Interviewer: What is the target, and where does the antibody sit?

Designer: It is an Acidobacteriota protein containing the DNA binding domain of a methylated-DNA-[protein]-cysteine S-methyltransferase. The antibody Fv covers two helical stretches and their adjoining loops. Every structure and effect on binding here is computed by a model rather than measured.

Interviewer: The target sequence is: MSWDPVYRLVKQIPRGRVLTYGALARALRLQGGARSAGRAMAASPSGKGIPWHRVVGDRGRILIREPYASLQRKLLESEGVAVVGHQVDLAQHLWNPPHKSTRRKKKKSSRPS

The starting antibody, numbered sequentially along each chain, is: VH: QVQLQESGPGLVKPSETLSLTCTVSGFSVSGAFWHWVRQAPGKGLEWLGVIYGDVELYYNTPFTSRLTISVDTSKNQFSLKLSSVTAADTAVYYCARDTSRAFDHWGQGTLVTVSS VL: EIVLTQSPDFQSVTPKEKVTITCRASQSVDNFLHWYQQKPDQSPKLLIKHVSTLASGIPSRFSGSGSGTDFTLTINSLEAEDAATYYCQQSYSAPFTFGQGTKLEIK

The predicted pose of the binder on its target:
Amino acid sequence: MSWDPVYRLVKQIPRGRVLTYGALARALRLQGGARSAGRAMAASPSGKGIPWHRVVGDRGRILIREPYASLQRKLLESEGVAVVGHQVDLAQHLWNPPHKSTRRKKKKSSRPS
Amino acid sequence: QVQLQESGPGLVKPSETLSLTCTVSGFSVSGAFWHWVRQAPGKGLEWLGVIYGDVELYYNTPFTSRLTISVDTSKNQFSLKLSSVTAADTAVYYCARDTSRAFDHWGQGTLVTVSS
Amino acid sequence: EIVLTQSPDFQSVTPKEKVTITCRASQSVDNFLHWYQQKPDQSPKLLIKHVSTLASGIPSRFSGSGSGTDFTLTINSLEAEDAATYYCQQSYSAPFTFGQGTKLEIK
């Protein structure tokens, strides 16, 4: 029911960086995959600081429909992320979310030898 | 609490410009999608257009040449101007906020009559 | 543009009965289908967003279902205060559109 875990991760995406719907879904193991990630972005509440515009489709494509496609492009460009042919350069702008294994490694390192 | 209130002249002469303002309290106008919707007497709802902050996004096709939606961030207001009005533009005009693609807050509406 | 067709246009209903209103889209709107209630001389009020999610403060006798092109609003036990006109609306693609409305009256 709650998309709150999705919004918490999306809020971590830095200005000028992007994540794909697929990567977002994999990081959170969303049932329904990239489609669920897209629905979470579409349902994001206004005024909560959720940078839904930083989530893009496969190969950096702008997949949402008007009027939101034009807004996403404008917001990304205001952050220094060029949108060329409805696409963002992922090689330059892709963000990697934090790994869960880093937190588990910290727990394991607290064990006495 | 978020509140929206329409204001403006209730009577406009044909061929002139209909001008309305929506005053927003309890929420920044800069952080949301703001819509205008109208309803002719005894008729259904008609979506006019949307703006995000001060970025014009989309006007419904019949209105693209006549409609302007704008924002005054210093007064926390957004506005509608509809030029070259006729009797067909007589309606109750609503402003509305969109938070997750649904209109969750509406103004109380203001009737604008187009008559000589 | 996407046309939403509601059925019926009008229904006179006895209190405590179940009421069903349908909305059919001319093409798929996925789950971007919403329902509003408008009482005489009042603004529309959001009832249900995204097909089935009740808006804040809406009684549980209201429910929504459907997907794609076919959607239903259900009032499971009608109350006198439910006399109103009901509209479906899509936000899948601009221009956003409303159904023509369904007016419910109490017998």
């Amino acid at each position: 029911m709650s998309w709150d875990p999705v919004y918490r991760l999306v809020k971590q995406i830095p200005r000028g960086r992007v994540l794909t719907y697929g990567a977002l879904a994999r990081a959170l193991r969303l049932q329904g995959g990239a489609r669920s990630a897209g629905r979470a972005m579409a349902a994001s509440p206004s005024g909560k600081g959720i940078p839904w515009h930083r989530v893009v489709g496969d190969r950096g494509r702008i997949l949402i429909r008007e009027p939101y496609a034009s807004l996403q492009r404008k917001l990304l460009e205001s952050e220094g992320v060029a949108v060329v042919g409805h696409q963002v350069d992922l090689a330059q702008h892709l963000w990697n979310p934090p790994h869960k294994s880093t937190r588990r490694k910290k727990k394991k390192s607290s064990r006495p030898s | 609490q978020v509140q929206l209130q329409e204001s403006g002249p209730g009577l406009v002469k044909p061929s002139e410009t209909l001008s309305l303002t929506c005053t927003v309290s309890g929420f920044s106008v800069s952080g949301a999608f703001w819509h205008w919707v109208r309803q002719a007497p005894g008729k259904g709802l008609e979506w006019l257009g949307v703006i995000y902050g001060d970025v014009e996004l989309y006007y419904n096709t019949p209105f693209t040449s006549r409609l302007t939606i704008s924002v005054d961030t210093s007064k926390n207001q957004f506005s509608l101007k509809l030029s070259s009005v006729t009797a067909a533009d007589t309606a109750v005009y609503y402003c509305a906020r969109d938070t997750s693609r649904a209109f969750d807050h509406w103004g109380q509406g203001t009737l604008v009559t187009v008559s000589s | 543009e996407i046309v939403l067709t509601q059925s019926p246009d009008f229904q006179s209903v006895t209190p405590k009965e179940k009421v069903t209103i349908t909305c059919r889209a001319s093409q798929s709107v996925d789950n971007f289908l919403h329902w509003y209630q408008q009482k005489p001389d009042q603004s529309p009020k959001l009832l249900i967003k995204h097909v089935s999610t009740l808006a804040s403060g809406i009684p549980s006798r209201f429910s929504g279902s459907g997907s794609g092109t076919d959607f239903t609003l259900t009032i499971n036990s009608l109350e006198a205060e439910d006399a109103a006109t009901y509209y479906c609306q899509q936000s899948y693609s601009a221009p956003f559109t409303f159904g023509q409305g369904t007016k419910l009256e109490i017998k």

Which parts meet?

Designer: Heavy CDR3 lies against target Ala42, Ala43, Ser46 and Tyr68. Heavy CDR1 and CDR2, with light CDR3, cover the patch from target Arg65 to Lys74, while light CDR1 faces target Arg35 and Arg39.

Interviewer: True or false: heavy Tyr58Ala/Ser100Asn with light Asp30Glu would outperform the parent, meaning the best design so far.

Designer: False, it is predicted to underperform. Light Glu30 keeps the charge but loses the salt bridges to target Arg35 and Arg39. Heavy Ala58 gives up packing on target Glu66, and heavy Asn100 only grazes target Ala43. Any of these could contribute.

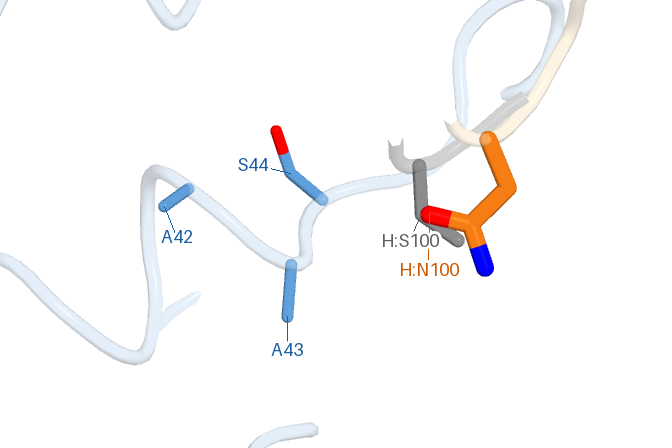
Heavy Ser100Asn, with the old side chain gray, the new one orange, and target Ala42, Ala43 and Ser44 blue. Throughout, dashed lines are the polar contacts of just the one model drawn; the text goes by what most predictions agree on, which may be fewer bonds.

Interviewer: Does heavy Thr99Asn tend to improve or spoil binding?

Designer: It improves predicted binding greatly and becomes the parent. Threonine hydrogen-bonds to target Ser46 through its own backbone, whereas asparagine uses its side chain to reach both the serine's backbone and hydroxyl. Heavy Ser100 also gains a bond to the backbone of target Ser44. The amide seems well matched to this polar loop.

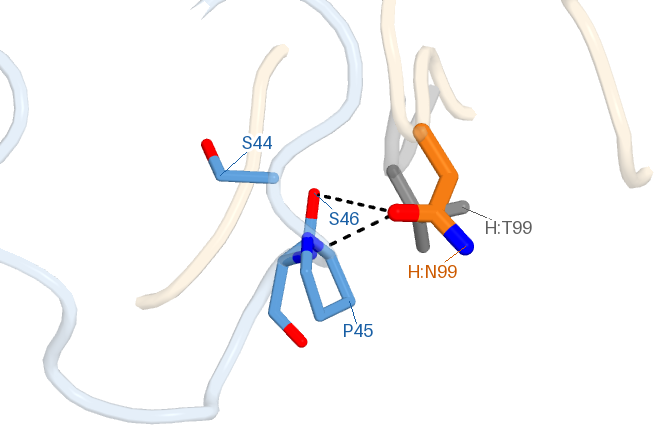
Heavy Thr99Asn beside target Ser44, Pro45 and Ser46.

Interviewer: So if I introduce heavy Phe27Ser/Arg101Trp with light His50Val, does binding go down?

Designer: Yes, predicted binding drops sharply. In the parent, heavy Phe27 rests on target Ser46 and Gly47, heavy Arg101 lies against target Ala42 and Tyr68, and light His50 brushes that alanine. The variant cannot be placed reliably, so its contacts are unknown.

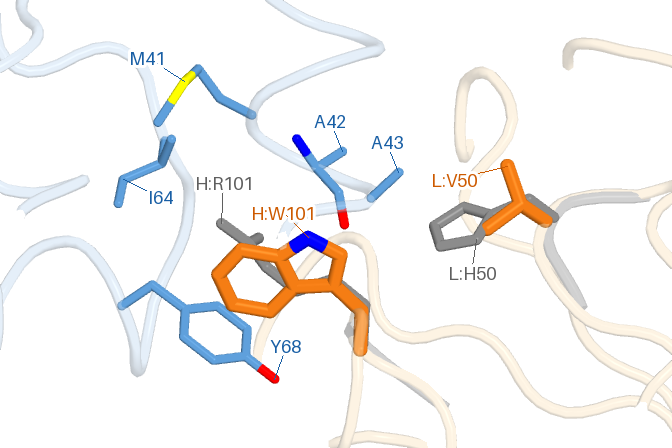
Heavy Arg101Trp and light His50Val with target Ala42, Ala43 and Tyr68.

Interviewer: What is the net effect of heavy Ser100Ile?

Designer: A large predicted loss. Serine hydrogen-bonds to the backbone of target Ala43 and Ser44. Isoleucine packs against target Ala43 and Pro45 but has no hydroxyl, and heavy Asp98 and Asn99 each lose a bond to target Ser46. Its branched bulk probably disturbs the fit between the loops.

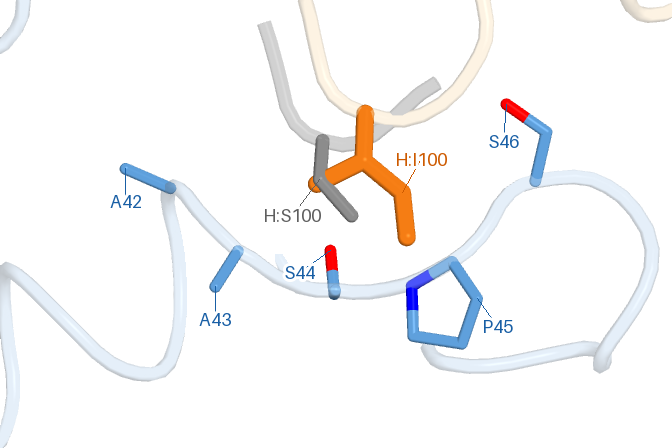
Heavy Ser100Ile beside target Ala42 through Ser46.

Interviewer: Does heavy Gly31Asn/Ala32Met with light Asn31Tyr weaken or strengthen binding?

Designer: Neither; predicted binding is steady, and the parent stays. Heavy position 31 still skims target Gly47. Heavy Met32 reaches target Ser46 as heavy Phe27 loses it, and light Tyr31 adds a hydrogen bond to the backbone of target Arg39, without evident benefit.

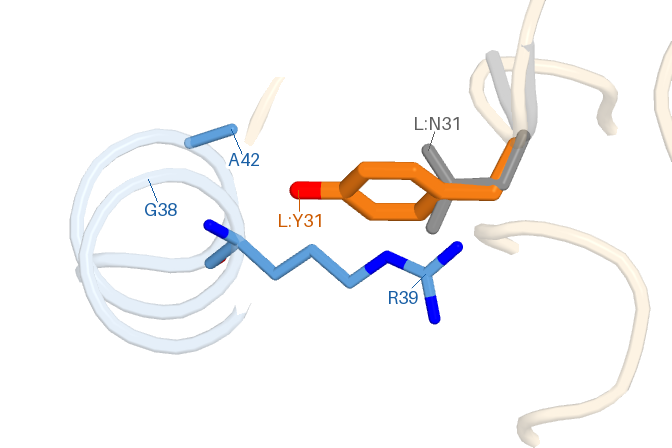
Light Asn31Tyr with target Gly38, Arg39 and Ala42.

Interviewer: True or false: heavy Asn99Ala would outperform the parent.

Designer: False, it is predicted to fall far behind. Alanine loses both hydrogen bonds to target Ser46 while the other contacts hold, which supports the idea that the amide itself matters.

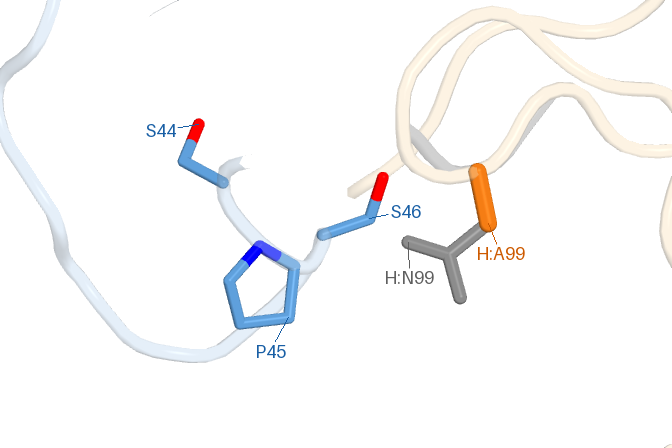
Heavy Asn99Ala beside target Ser44, Pro45 and Ser46.

Interviewer: Does light Tyr92Asp/Ala94Tyr/Phe96Tyr tend to improve or spoil binding?

Designer: It spoils predicted binding badly. In the parent, light Tyr92 hydrogen-bonds to target Arg65, light Ala94 pairs backbones with target Glu66, and light Phe96 covers target Pro67 and Tyr68. Larger side chains may not fit this close approach, but no dependable arrangement emerges to show which replacement hurts.

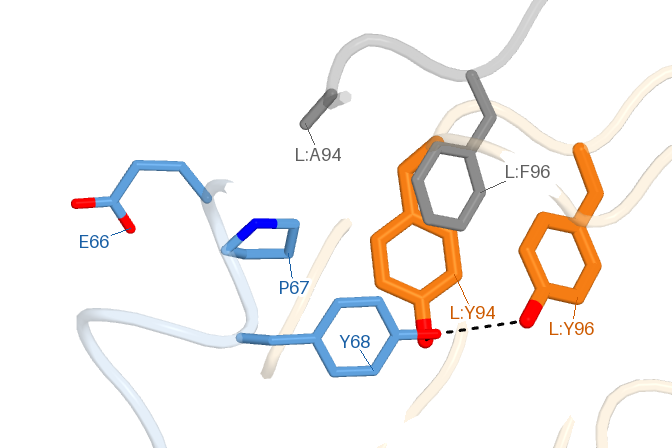
Light Ala94Tyr/Phe96Tyr with target Glu66, Pro67 and Tyr68.

Interviewer: If I introduce heavy Arg101Leu, does binding go down?

Designer: Yes, steeply, in the prediction. Leucine touches target Ala42 and Tyr68 just as arginine does, so the contacts alone don't explain it. Arginine's length or its flat, charged tip may suit the aromatic ring better.

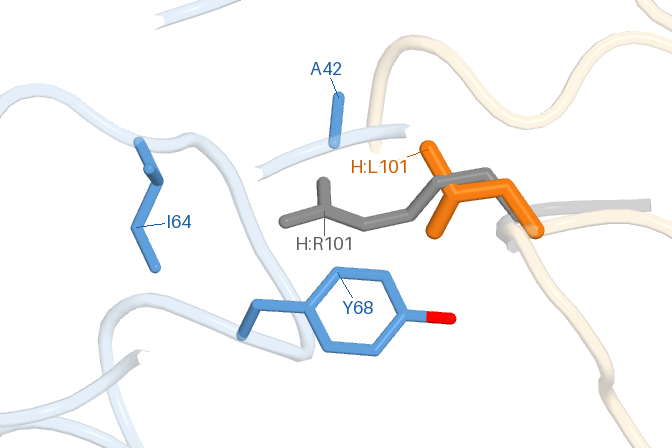
Heavy Arg101Leu among target Ala42, Ile64 and Tyr68.

Interviewer: What is the net effect of heavy Val55Gln?

Designer: No net effect is predicted. Valine leans on target Lys74 and glutamine hardly reaches it, suggesting that this contact contributes little.

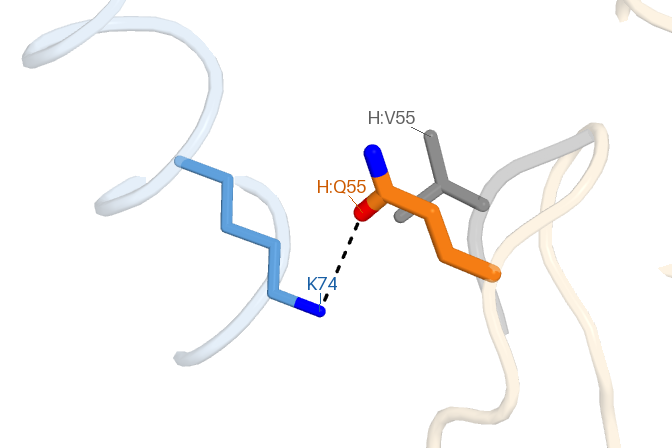
Heavy Val55Gln beside target Lys74.

Interviewer: Does heavy Tyr58Asp/Arg101Gln with light Ser93Tyr weaken or strengthen binding?

Designer: It weakens modelled binding greatly. Heavy Gln101 keeps target Tyr68 but loses Ala42, and heavy Asp98 loses its hydrogen bond to that tyrosine. Heavy position 58 shifts from target Glu66 to Pro67, perhaps through charge repulsion, and light position 93 leaves target Arg65. Their separate costs are unknown.

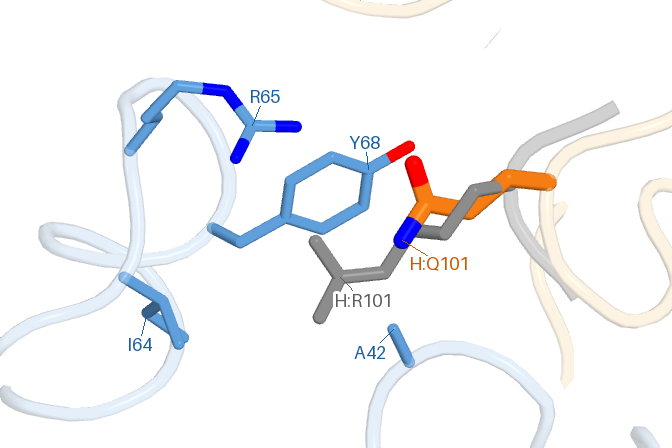
Heavy Arg101Gln among target Ala42, Ile64, Arg65 and Tyr68.

Interviewer: True or false: heavy Arg101Lys with light Asn31Asp/His50Leu would outperform the parent.

Designer: False, it is expected to underperform. Heavy Lys101 keeps the charge and the packing on target Ala42 and Tyr68. However, light Asp31 only grazes target Arg39, light Asp30 loses its salt bridge to it, and light Leu50 makes no lasting contact. Adding an acid near an arginine does not guarantee pairing.

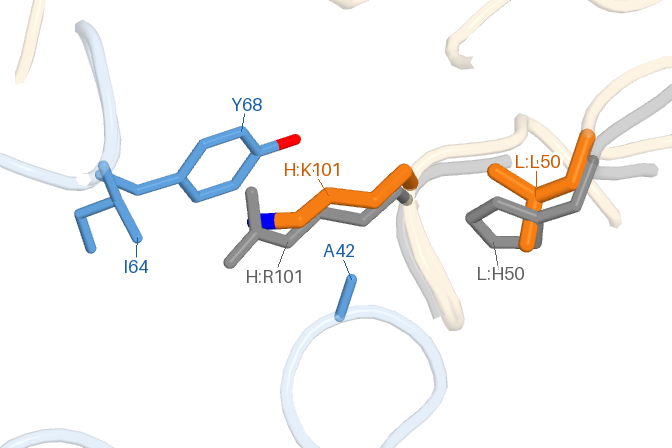
Heavy Arg101Lys and light His50Leu with target Ala42, Ile64 and Tyr68.

Interviewer: Does heavy Tyr58Arg tend to improve or spoil binding?

Designer: It seems to do neither in the model. Arginine keeps tyrosine's packing on target Glu66, adds a salt bridge to it and touches target Pro67. The cost of stripping water from the charges may offset their attraction.

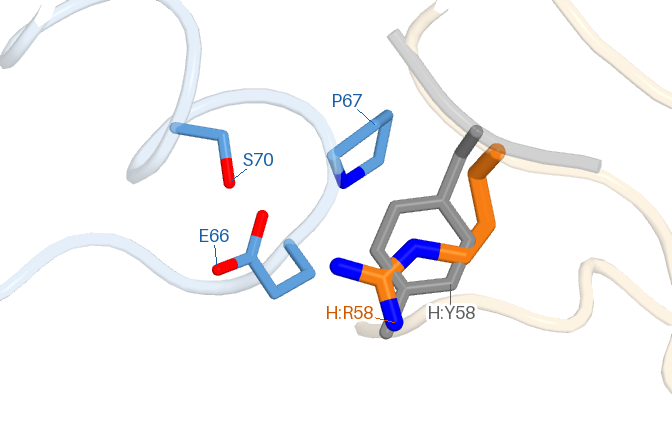
Heavy Tyr58Arg with target Glu66, Pro67 and Ser70.

Interviewer: So if I introduce heavy Ala32Phe, does binding go down?

Designer: No, it is predicted to hold steady. Alanine has no consistent contact, while phenylalanine lies on target Ser46 and Gly47. Heavy Phe27 and Asp98 lose their contacts with that serine, so it looks like an even trade. The parent still carries only heavy Thr99Asn.

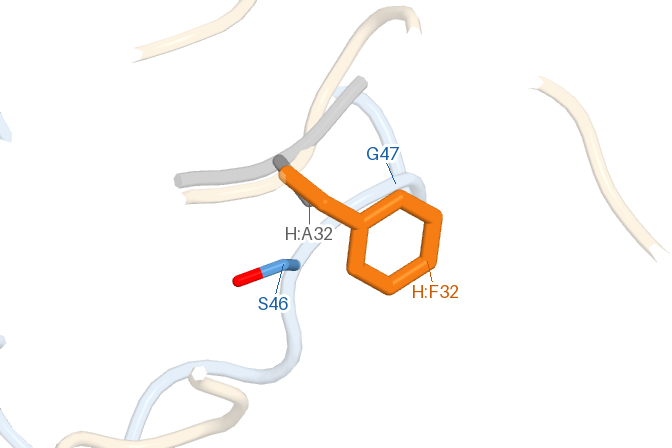
Heavy Ala32Phe beside target Ser46 and Gly47.

Interviewer: What is the net effect of heavy Phe33Leu?

Designer: A net gain in predicted binding, and it joins the parent. Leucine keeps the ring's partners, target Tyr68 and Leu71. Meanwhile heavy Tyr52, Asp98 and Asn99 gain packing on target Leu75, Tyr68 and Ser46, respectively. The smaller hydrophobic side chain may let its neighbours settle closer.

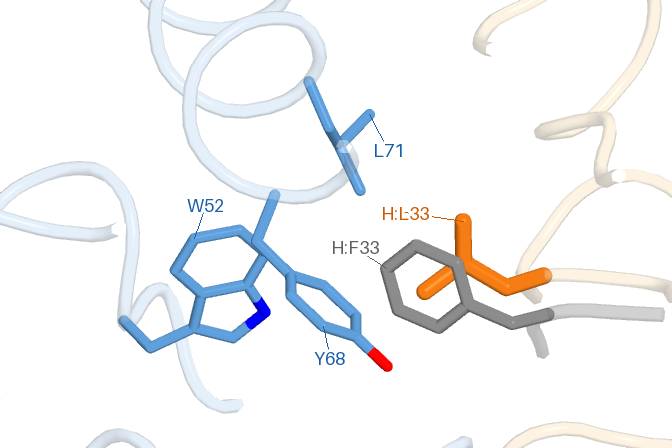
Heavy Phe33Leu among target Trp52, Tyr68 and Leu71.

Interviewer: Does heavy Val55Ile with light Phe32Leu/His50Arg weaken or strengthen binding?

Designer: It strengthens predicted binding, and all three replacements carry forward. Heavy Ile55 stays on target Lys74, light Leu32 eases away from target Ala42, and light Arg50 packs against target Ala43, which histidine only brushes. Arginine's reach may help, but no replacement can be credited alone.

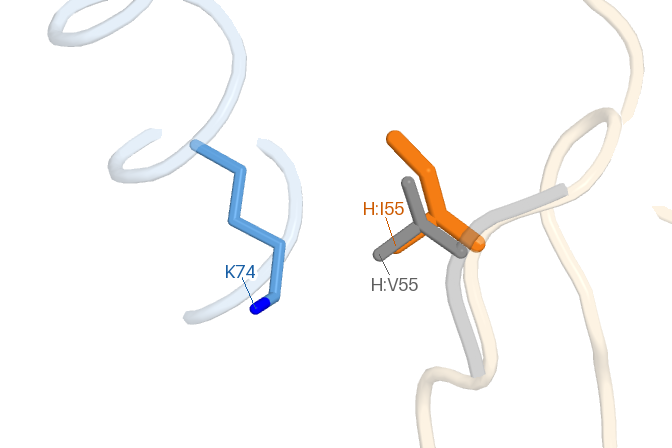
Heavy Val55Ile beside target Lys74.

Interviewer: True or false: heavy Ser100Gly would outperform the parent.

Designer: False, the two are predicted to tie, so serine stays. Glycine gives up the hydrogen bonds to target Ala43 and Ser44, and heavy Asp98 loses some contact too. Given isoleucine's result, small size probably matters more here than the hydroxyl.

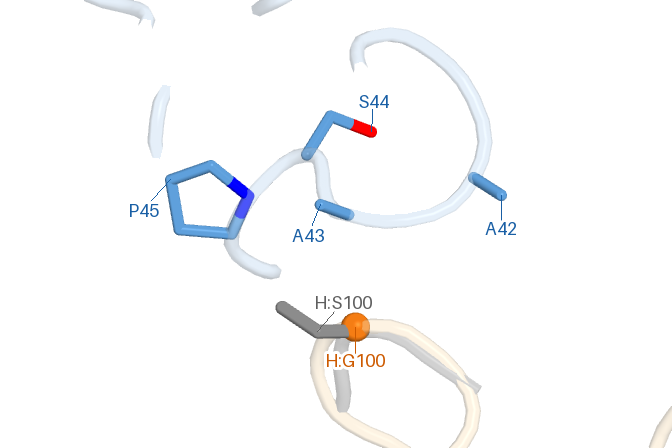
Heavy Ser100Gly beside target Ala42 through Pro45.

Interviewer: Does heavy Asp98Leu/Arg101His with light Ser93Arg tend to improve or spoil binding?

Designer: It spoils predicted binding severely. Heavy Leu98 loses the hydrogen bonds to target Ser46 and Tyr68, and heavy His101 scarcely meets that tyrosine. Light Arg93 puts a positive charge beside target Arg65, where serine simply packs. All three are plausible costs.

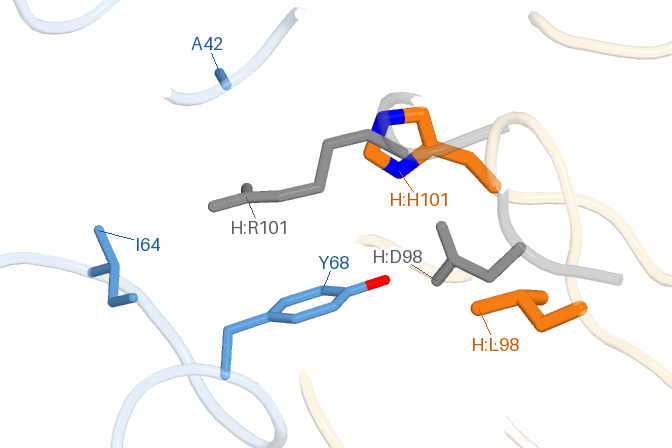
Heavy Asp98Leu/Arg101His with target Ala42, Ile64 and Tyr68.

Interviewer: Which design is best overall?

Designer: Heavy Phe33Leu/Val55Ile/Thr99Asn with light Phe32Leu/His50Arg. It is predicted to bind far better than the start, with a confidently modelled interface.

Its sequence is: VH: QVQLQESGPGLVKPSETLSLTCTVSGFSVSGALWHWVRQAPGKGLEWLGVIYGDIELYYNTPFTSRLTISVDTSKNQFSLKLSSVTAADTAVYYCARDNSRAFDHWGQGTLVTVSS VL: EIVLTQSPDFQSVTPKEKVTITCRASQSVDNLLHWYQQKPDQSPKLLIKRVSTLASGIPSRFSGSGSGTDFTLTINSLEAEDAATYYCQQSYSAPFTFGQGTKLEIK

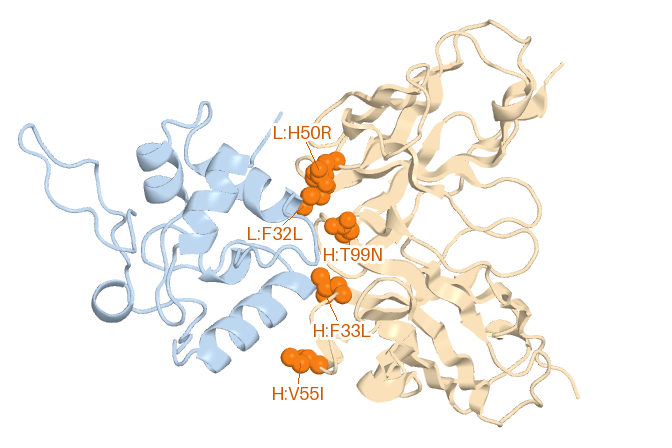
The whole final complex, with the target pale blue, the antibody pale orange and side chains that differ from the start as orange spheres.

Interviewer: What does this target want from a binder?

Designer: The predictions favor a closely fitted heavy CDR3: asparagine at 99 to hydrogen-bond with target Ser46, a small residue at 100, and arginine at 101 against target Ala42 and Tyr68. At heavy 33, they prefer leucine to phenylalanine against target Tyr68 and Leu71.

Grouped replacements suggest, less firmly, keeping heavy Asp98 on target Tyr68, light Asp30 on target Arg35 and Arg39, and light CDR3 along target Arg65 to Tyr68. Heavy Ile55 with light Leu32 and Arg50 is favored as a set. Heavy 32, 55 and 58 tolerate some variety, though extra contacts need not help.

The things to avoid are bulk at heavy 100, losing heavy Asn99 or Arg101, and possibly a positive charge beside target Arg65.